The target is a DUF2383 domain-containing protein from Methanosarcina.

Target sequence: MTEDMDRIALEGQIKNIQTLIELDEEDIKGYTEDLATQNITEGPHYDETMEIIREKKIHLGELYKKLEILKDETLSSKERILRSLRVC

Starting antibody Fv, numbered sequentially along each chain: VH: EVQLVESGGGLVQPGGSLRLSCVASGLRYPSPPMSWVRQAPGKGLEWVSAITGVTGKAYYSDSVKGRFTISRDSSMNTLYLQMDSLRVEDTAVYFCARNVHFVRPGRSTSGYFFDYWGQGTLVTVSS VL: QSVVTQPPSVSAAPGQKVTISCSGGSFNILFNSVSWYQQLPGTAPKLLIYDDDERPSGIPDRFSGSKSGTSATLDITGLQTGDEADYYCGTGPNGGTLGVFGGGTKLTVL

Structure prediction before any mutation:
């Protein structure tokens, strides 16, 4: 990859990760408030909603790790891209 | 089980307005995120707009920003698309679709996909 | 032209295999999961593959997806005449655009 392609890819991936973070945060907030306002504390609705929240929190943690790598000014653009793709 | 039914399409002149509806059934838990996707006659699929499930944050393609407004009435399980300042190039079948935004743990990438689609409603913009 | 590129058409005989590609000059496919949709004539799209290679319940295993680098593929084996349809790949987000589709591939079963 050329330096210009690497820089464009880096900028694009940062925006993509920020969008995904926003979507996960909005969902976690919304599902949490939905359970609380309806006083749902058990049963199939609770169990399924909590599983969704749990999975989104794990994914959100992965996204923040990726974002930290992408913004690490001690790394080249290419290295930031490649390392961010290895976060699981 | 999940069913999405669009309505409100029709013939309209350029510069006119139209409101599409999508009634959802079979949604058992908090409202999922939803999108409008359109397909011009003989052409491919184009994402138009999305709204998040609970918070109701809206997203738009550049081609419709400022002209289209997505909204939702969660008490009626109904998704809307208000289309203003319509152009001939807006002529298409409009589908509503349910979004899935998250992936199972252990995946290195994530993104959006569309797991349920309505049948579509035709919008024709013509003089 | 779509940011994500598919061949406009593919064809093969019943019982054979076909491969449909989905590639982009941008990094959308590299950074985002890929999904595949079947659109039978006169119908709405139907999800075939999500998350690069996962099949929803009810999709037979003769449909499979894979991804390598900036290219994804849909493989269809044991072709049937009922598989004749348009096939789209999807990815995204890309900034504020939450869905990015390829231009579509028309499959003809000869």
């Amino acid at each position: 990859m050329t330096e210009d392609m690497d820089r464009i890819a880096l900028e694009g991936q940062i925006k993509n990760i920020q969008t995904l973070i926003e979507l996960d945060e909005e969902d976690i907030k919304g599902y949490t408030e939905d359970l609380a306002t309806q006083n749902i504390t058990e049963g199939p609705h609770y169990d399924e909603t909590m599983e969704i929240i749990r999975e989104k929190k794990i994914h959100l943690g992965e996204l923040y790790k990726k974002l930290e790598i992408l913004k690490d000014e001690t790394l080249s653009s290419k290295e930031r891209i490649l390392r961010s793709l290895r976060v699981c | 089980e999940v069913q999405l039914v669009e309505s409100g399409g029709g013939l309209v002149q350029p510069g006119g307005s139209l409101r599409l509806s999508c009634v959802a059934s079979g949604l058992r838990y908090p409202s999922p995120p939803m999108s409008w996707v359109r397909q011009a006659p003989g052409k491919g699929l184009e994402w138009v707009s999305a709204i998040t499930g609970v918070t109701g944050k809206a997203y738009y393609s550049d081609s419709v920003k400022g002209r289209f407004t997505i909204s939702r009435d969660s008490s009626m399980n109904t998704l809307y698309l208000q289309m203003d300042s319509l152009r001939v190039e807006d002529t298409a079948v409009y589908f509503c679709a349910r979004n899935v935004h998250f992936v199972r743990p252990g995946r290195s990438t994530s993104g959006y996909f569309f797991d349920y689609w309505g049948q579509g409603t035709l919008v024709t913009v013509s003089s | 032209q779509s940011v994500v590129t598919q061949p406009p058409s593919v064809s093969a005989a019943p019982g054979q295999k076909v491969t449909i590609s989905c590639s982009g000059g941008s990094f959308n496919i590299l950074f985002n999961s890929v999904s595949w949709y079947q659109q039978l004539p006169g119908t709405a799209p139907k999800l075939l593959i999500y998350d690069d290679d996962e099949r929803p319940s009810g999709i037979p295993d003769r449909f499979s997806g894979s991804k390598s680098g900036t290219s994804a593929t849909l493989d269809i084996t044991g072709l049937q005449t009922g598989d004749e349809a348009d096939y789209y790949c999807g990815t995204g987000p890309n900034g504020g655009t939450l869905g990015v589709f390829g231009g579509g591939t028309k499959l003809t079963v000869l």

All structures and binding outcomes here come from prediction, not measurement.

## Variant 1

Problem: True or false: VH Phe102Ala + VH Gly106Val + VL Pro93Glu strengthens predicted binding.

Solution: False; predicted binding gets far weaker. In the parent sequence, VL Pro93 rests against target Thr19 and Leu20, while both VH residues only graze the target. A charge beside leucine may be costly, but the variant cannot be placed reliably, so the cause is unclear.

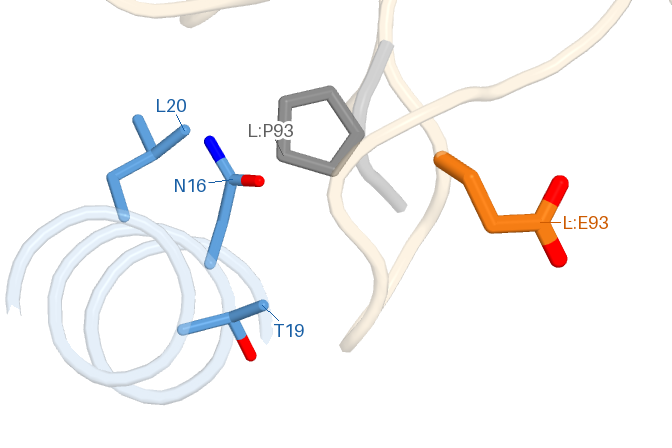
VL Pro93Glu near target Asn16, Thr19 and Leu20, with the old side chain gray, the new one orange and target residues blue. Only one of the repeated predictions is pictured each time, with dashes for its possible hydrogen bonds; the text goes by what most predictions agree on, which may be fewer bonds.

## Variant 2

Problem: Is VH Tyr29Lys + Pro30Thr + Ser108Trp predicted to bind more tightly or loosely than the parent sequence?

Solution: More loosely. In CDR-H1, VH Lys29 loses tyrosine's contacts with target His45 and Glu48, and VH Thr30 keeps target Tyr31 but loses Asp34. VH Trp108 gives up a backbone hydrogen bond to target Lys66. Any of these losses could contribute.

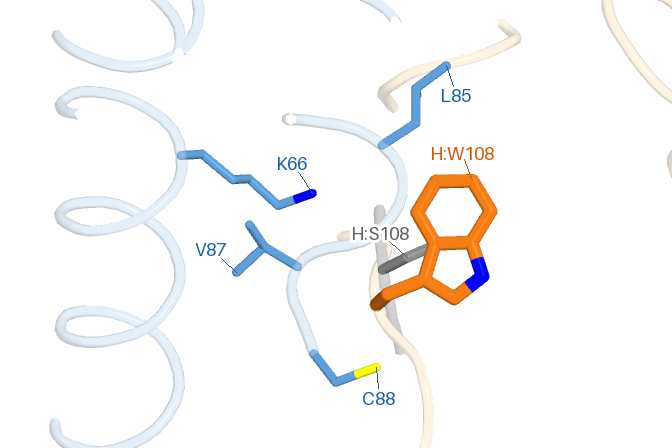
VH Ser108Trp near target Lys66, Leu85, Val87 and Cys88.

## Variant 3

Problem: Is VH Thr55Ser better, worse or the same for predicted binding?

Solution: About the same. Serine packs less against target Glu26 but still hydrogen-bonds to it from CDR-H2. Threonine's methyl group therefore seems dispensable.

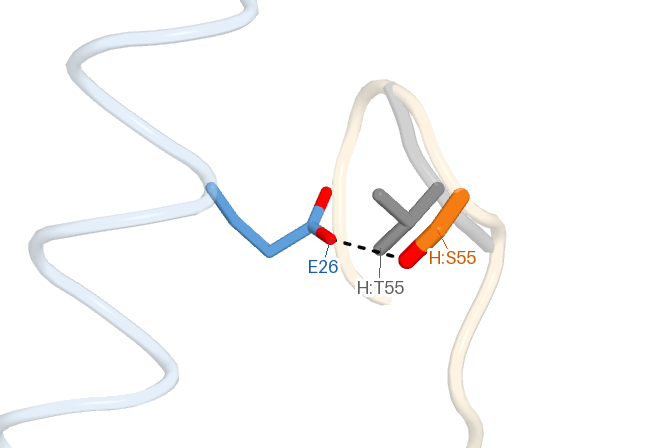
VH Thr55Ser beside target Glu26, with the old binder laid onto the new pose.

## Variant 4

Problem: Is the effect of VH His101Glu on predicted affinity positive, negative or null?

Solution: Essentially null. In CDR-H3, histidine contacts target Leu20 and Leu23 and hydrogen-bonds to Asp24. Glutamate instead forms a salt bridge with target Lys56, but sits near Asp24 and Asp27. Attraction and repulsion plausibly cancel.

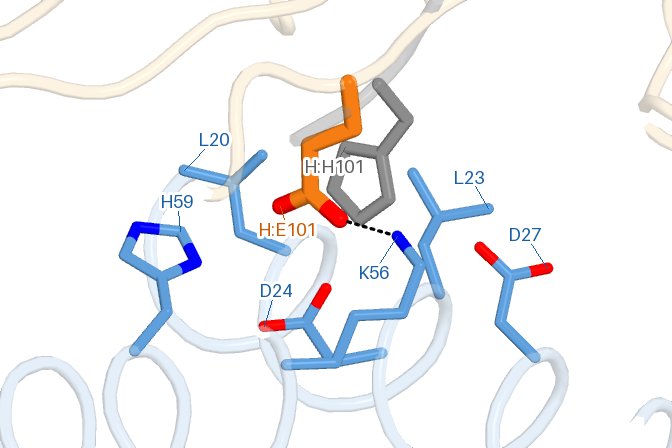
VH His101Glu among target Leu20, Leu23, Asp24, Asp27, Lys56 and His59.

## Variant 5

Problem: True or false: VH Tyr29Pro strengthens predicted binding.

Solution: True, and this becomes the parent sequence. Proline abandons target His45 and Glu48 and only brushes Asp34 and Gln38, so its own contacts do not explain the gain. Its rigid ring may adjust how the loops sit, since VH Thr52 gains a hydrogen bond to target Glu26.

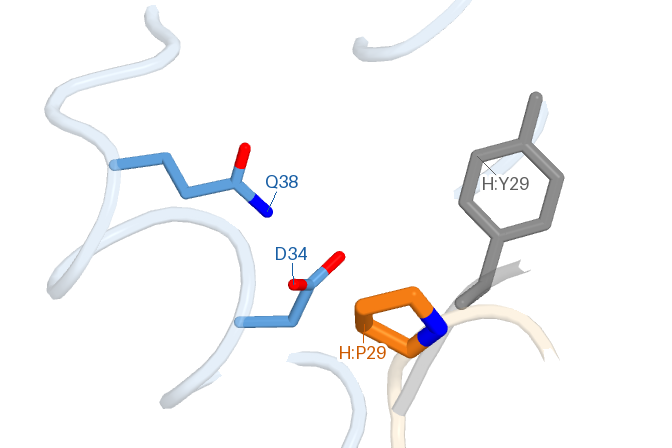
VH Tyr29Pro near target Asp34 and Gln38, with the old binder laid onto the new pose.

## Variant 6

Problem: Is VH Pro29Tyr + VH Pro33Leu + VL Asn94Tyr a tighter or looser binder in the prediction?

Solution: Neither, so the parent sequence stays. VH Leu33 makes a new hydrophobic contact with target Leu23, but VH Tyr29 finds no lasting partner and VL Tyr94 only skims target Ile8 and Asn16. The new packing may offset losing the proline at VH 29.

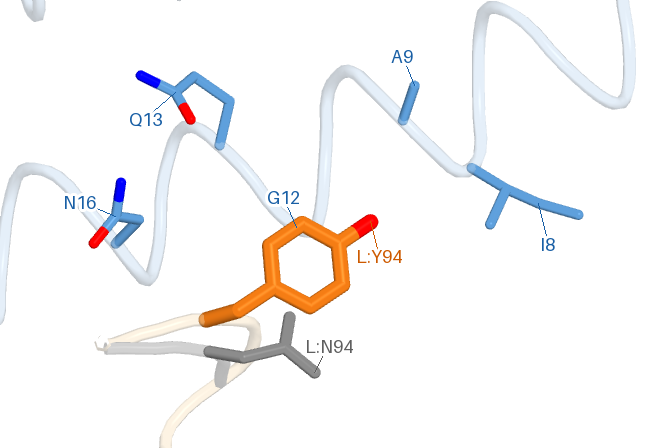
VL Asn94Tyr near target Ile8, Ala9, Gly12, Gln13 and Asn16.

## Variant 7

Problem: Is VL Phe27Arg + Pro93Tyr + Leu98Val predicted to be better, worse or the same?

Solution: Worse, and the antibody shifts on the target. VL Arg27 lies against target Gly12 instead of Ala9, and VL Val98 loses a faint contact with Thr19. VL Tyr93 loses proline's packing on target Thr19 and Leu20 and its backbone hydrogen bond to Asn16. That spot may need a compact residue, though the mutations are not separated.

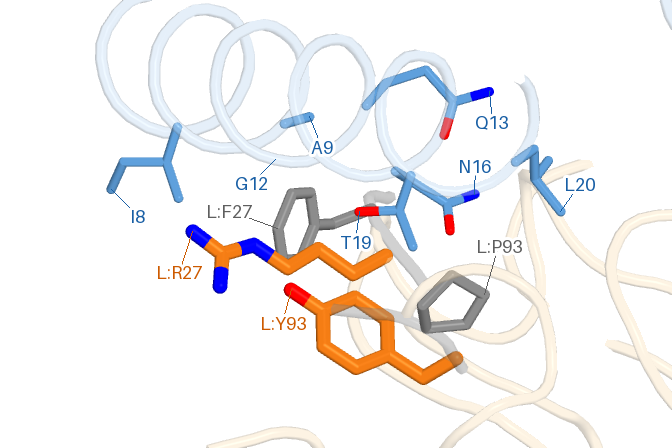
VL Phe27Arg + Pro93Tyr near target Ile8, Ala9, Gly12, Gln13, Asn16, Thr19 and Leu20.

## Variant 8

Problem: Is the predicted effect of VH Thr52Val + VH Pro105Ile + VL Gly95Lys positive, negative or null?

Solution: Roughly null. VH Val52 cannot hydrogen-bond to target Glu26, but packs against it and Leu23, while VH Ile105 adds packing on target Glu55 and Ile58. These gains may balance the lost bonding. VL Lys95 keeps glycine's backbone bond to target Asn16, which needs no side chain.

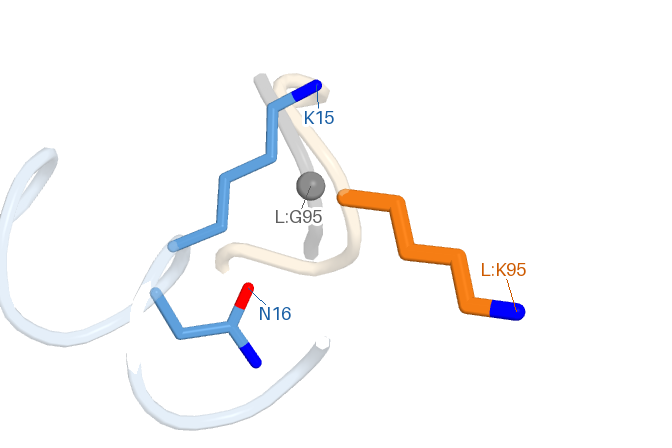
VL Gly95Lys near target Lys15 and Asn16.

## Variant 9

Problem: True or false: VH Pro29Phe improves predicted binding.

Solution: False; predicted binding weakens. Phenylalanine loses proline's light touch on target Asp34 and Gln38, and the bond from VH Thr52 to target Glu26 disappears. This mirrors variant 5, suggesting that proline helps indirectly in this loop.

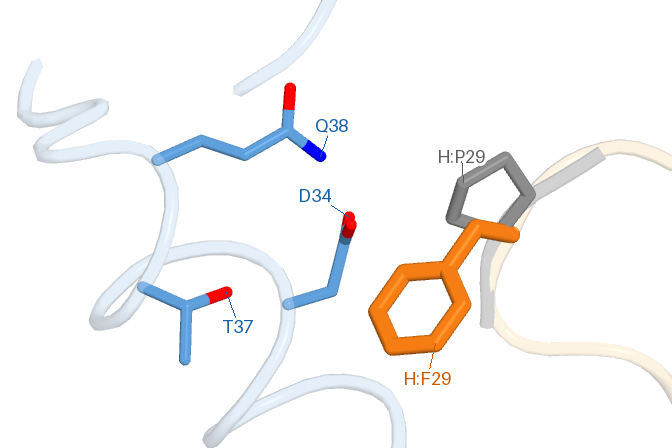
VH Pro29Phe near target Asp34, Thr37 and Gln38.

## Variant 10

Problem: Is VH Pro29Asn + VH His101Arg + VL Asn94Tyr predicted to bind more tightly or loosely?

Solution: More loosely. VH Arg101 forms a salt bridge with target Asp24, but approaches the like-charged Lys56, to which histidine made a backbone hydrogen bond. As with glutamate, either charge meets repulsion here. VH Asn29 and VL Tyr94 make only glancing contacts, and VH Thr52 and Thr55 each lose a bond to target Glu26, so arginine need not be the cause.

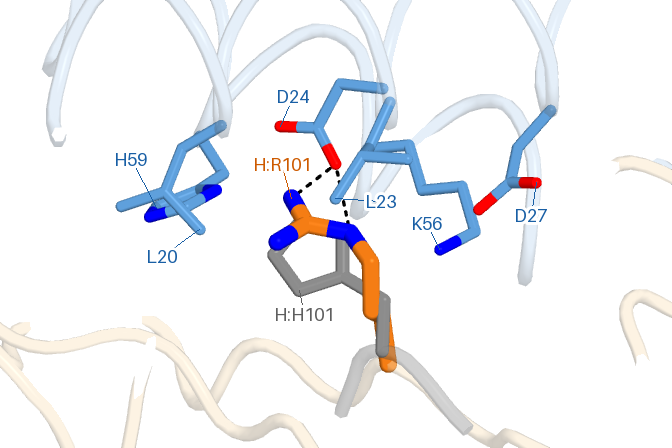
VH His101Arg among target Leu20, Leu23, Asp24, Asp27, Lys56 and His59.

## Variant 11

Problem: Is VH Pro29Tyr + Pro30Ser + Pro33Leu better, worse or the same for predicted binding?

Solution: Better, and all three mutations enter the parent sequence. VH Tyr29 takes over the packing of VH Pro30 on target Gly30, Tyr31 and Asp34. VH Ser30 hydrogen-bonds to target Asp34 through backbone and side chain, and VH Leu33 meets target Leu23. Variant 6 kept VH Pro30 and left the tyrosine unengaged, so serine may free the loop to seat the ring.

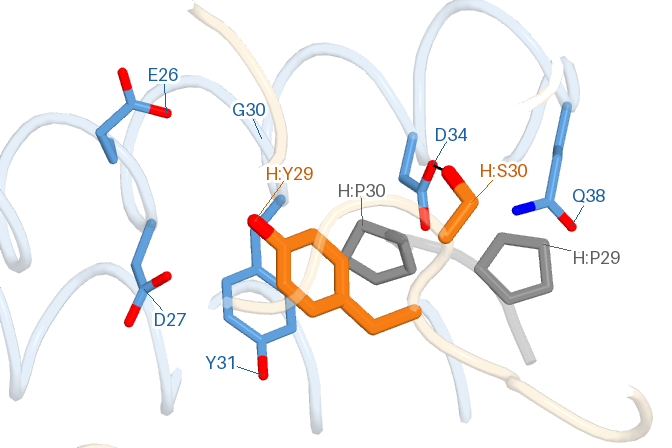
VH Pro29Tyr + Pro30Ser near target Glu26, Asp27, Gly30, Tyr31, Asp34 and Gln38.

## Variant 12

Problem: Is the effect of VH Tyr29Leu + Gly53Val + Tyr112Asp on predicted affinity positive, negative or null?

Solution: Negative. VH Leu29 loses the ring's packing, and VH Val53 makes no lasting contact, while neighbouring VH Thr52 and Val54 lose bonds to target Glu26. VH Asp112 gives up tyrosine's packing on target Leu20 and Leu23, a greasy patch that probably suits a carboxylate poorly.

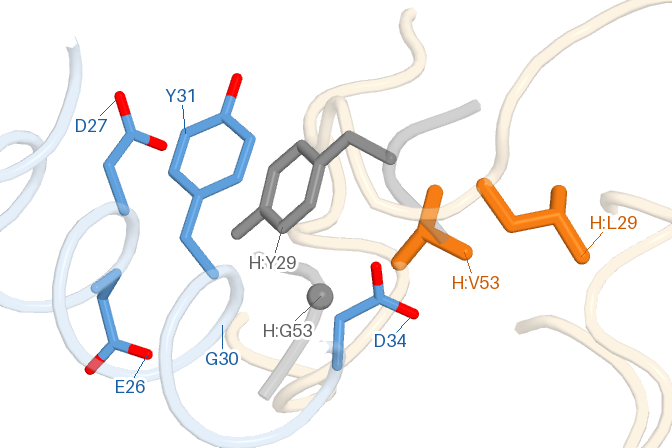
VH Tyr29Leu + Gly53Val near target Glu26, Asp27, Gly30, Tyr31 and Asp34.

## Variant 13

Problem: True or false: VH Phe102Pro + VH Val103Ala + VL Asn94Tyr strengthens predicted binding.

Solution: True, and this becomes the parent sequence. VH Pro102 just reaches target Lys56, where phenylalanine had no stable contact. VH Ala103 packs against target Glu55, Lys56 and His59, whereas valine met only His59. VL Tyr94 settles on target Gly12, and VH Tyr29 gains a hydrogen bond to target Asp27. Smaller residues may let CDR-H3 sit closer, but no mutation is isolated.

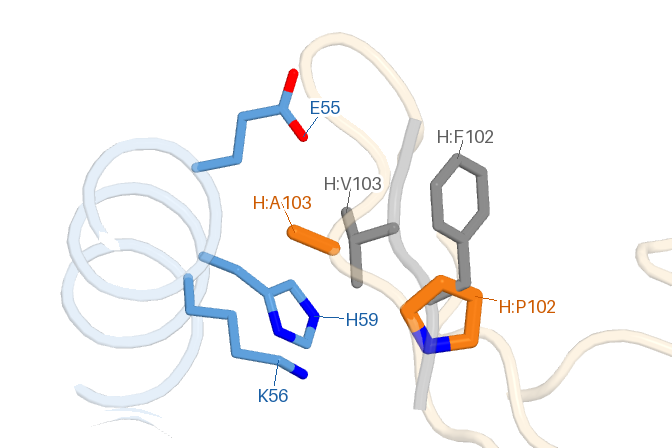
VH Val103Ala + Phe102Pro near target Glu55, Lys56 and His59.

## Variant 14

Problem: Is VH Tyr29Phe + Tyr59Ala + Pro105Gly a tighter or looser predicted binder?

Solution: Looser. VH Phe29 keeps the ring's packing but cannot hydrogen-bond to target Asp27, and VH Ala59 loses the bond to target Glu22. VH Gly105 exchanges packing on target Glu55 for a backbone bond. Removing hydroxyls that face acidic residues is a plausible cause.

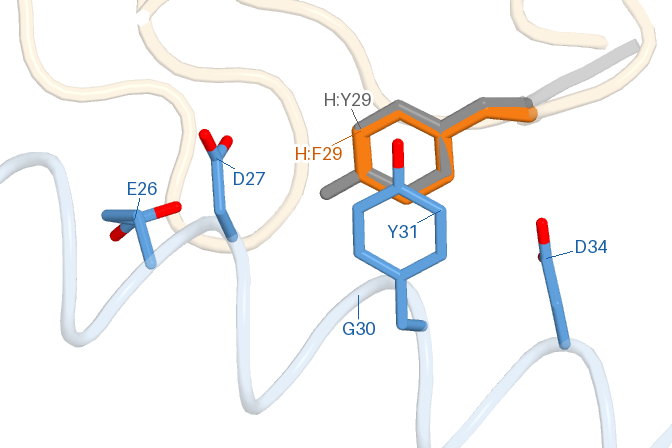
VH Tyr29Phe near target Glu26, Asp27, Gly30, Tyr31 and Asp34.

## Variant 15

Problem: Is VH Ser30His + VH Ala103Ile + VL Phe31Leu predicted to be better, worse or the same?

Solution: Worse. VH His30 still hydrogen-bonds to target Asp34 but loses the backbone bond, and VH Ile103 reaches no more partners than alanine. VL Leu31 keeps target Gln13 and Leu85 but loses Ile81, as does VL Phe27. Poorer coverage of this hydrophobic patch may contribute.

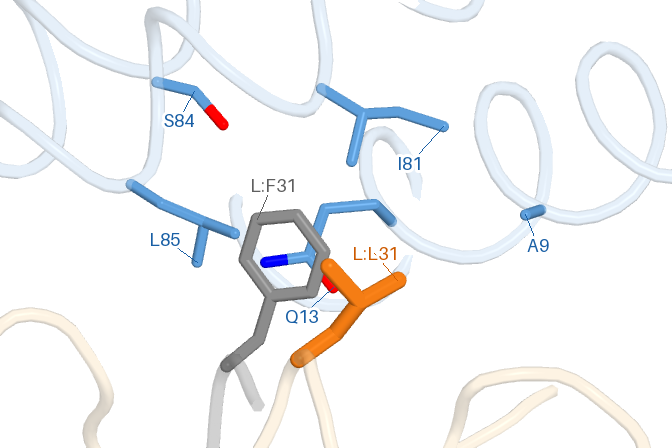
VL Phe31Leu near target Ala9, Gln13, Ile81, Ser84 and Leu85.

## What the predictions favor

Variant 13 is the best overall, with far stronger predicted binding than the start. It carries VH Pro30Ser + Pro33Leu + Phe102Pro + Val103Ala and VL Asn94Tyr, with VH Tyr29 restored.

Final sequence: VH: EVQLVESGGGLVQPGGSLRLSCVASGLRYSSPLMSWVRQAPGKGLEWVSAITGVTGKAYYSDSVKGRFTISRDSSMNTLYLQMDSLRVEDTAVYFCARNVHPARPGRSTSGYFFDYWGQGTLVTVSS VL: QSVVTQPPSVSAAPGQKVTISCSGGSFNILFNSVSWYQQLPGTAPKLLIYDDDERPSGIPDRFSGSKSGTSATLDITGLQTGDEADYYCGTGPYGGTLGVFGGGTKLTVL

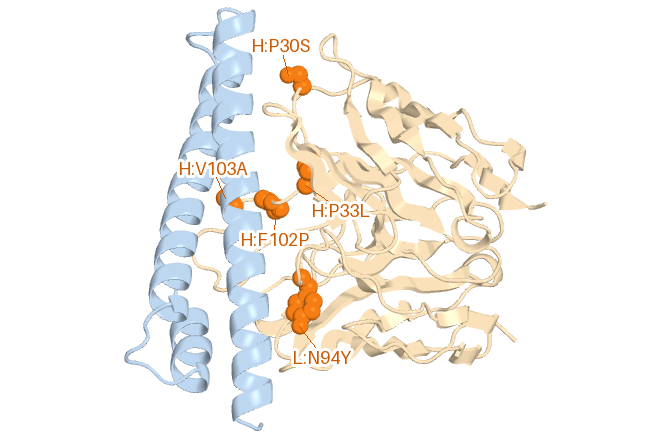
The final complex, target pale blue and binder pale orange, with side chains that differ from the start as orange spheres.

The predictions favor hydroxyl groups facing the target's acidic residues: VH Tyr59 at Glu22, VH Thr52 and threonine or serine at VH 55 at Glu26, VH Tyr29 at Asp27, and VH Ser30 at Asp34. VH Lys57 adds a salt bridge to target Glu22.

They also favor covering the target's nonpolar surface, with VH Leu33 on Leu23, compact VL Pro93 on Thr19 and Leu20, and aromatic VL Phe27 and Phe31 around Ala9, Ile81 and Leu85. Small VH Ala103, following VH Pro102, suits target Glu55, Lys56 and His59.

A charge at VH 101, between opposite target charges, brings no predicted gain. Avoid charges against the target's leucines, removing the tyrosine hydroxyls, and an aromatic at VH 29 while VH 30 remains proline. Most of these preferences are inferred from combined mutations, so they are firmer as a pattern than position by position.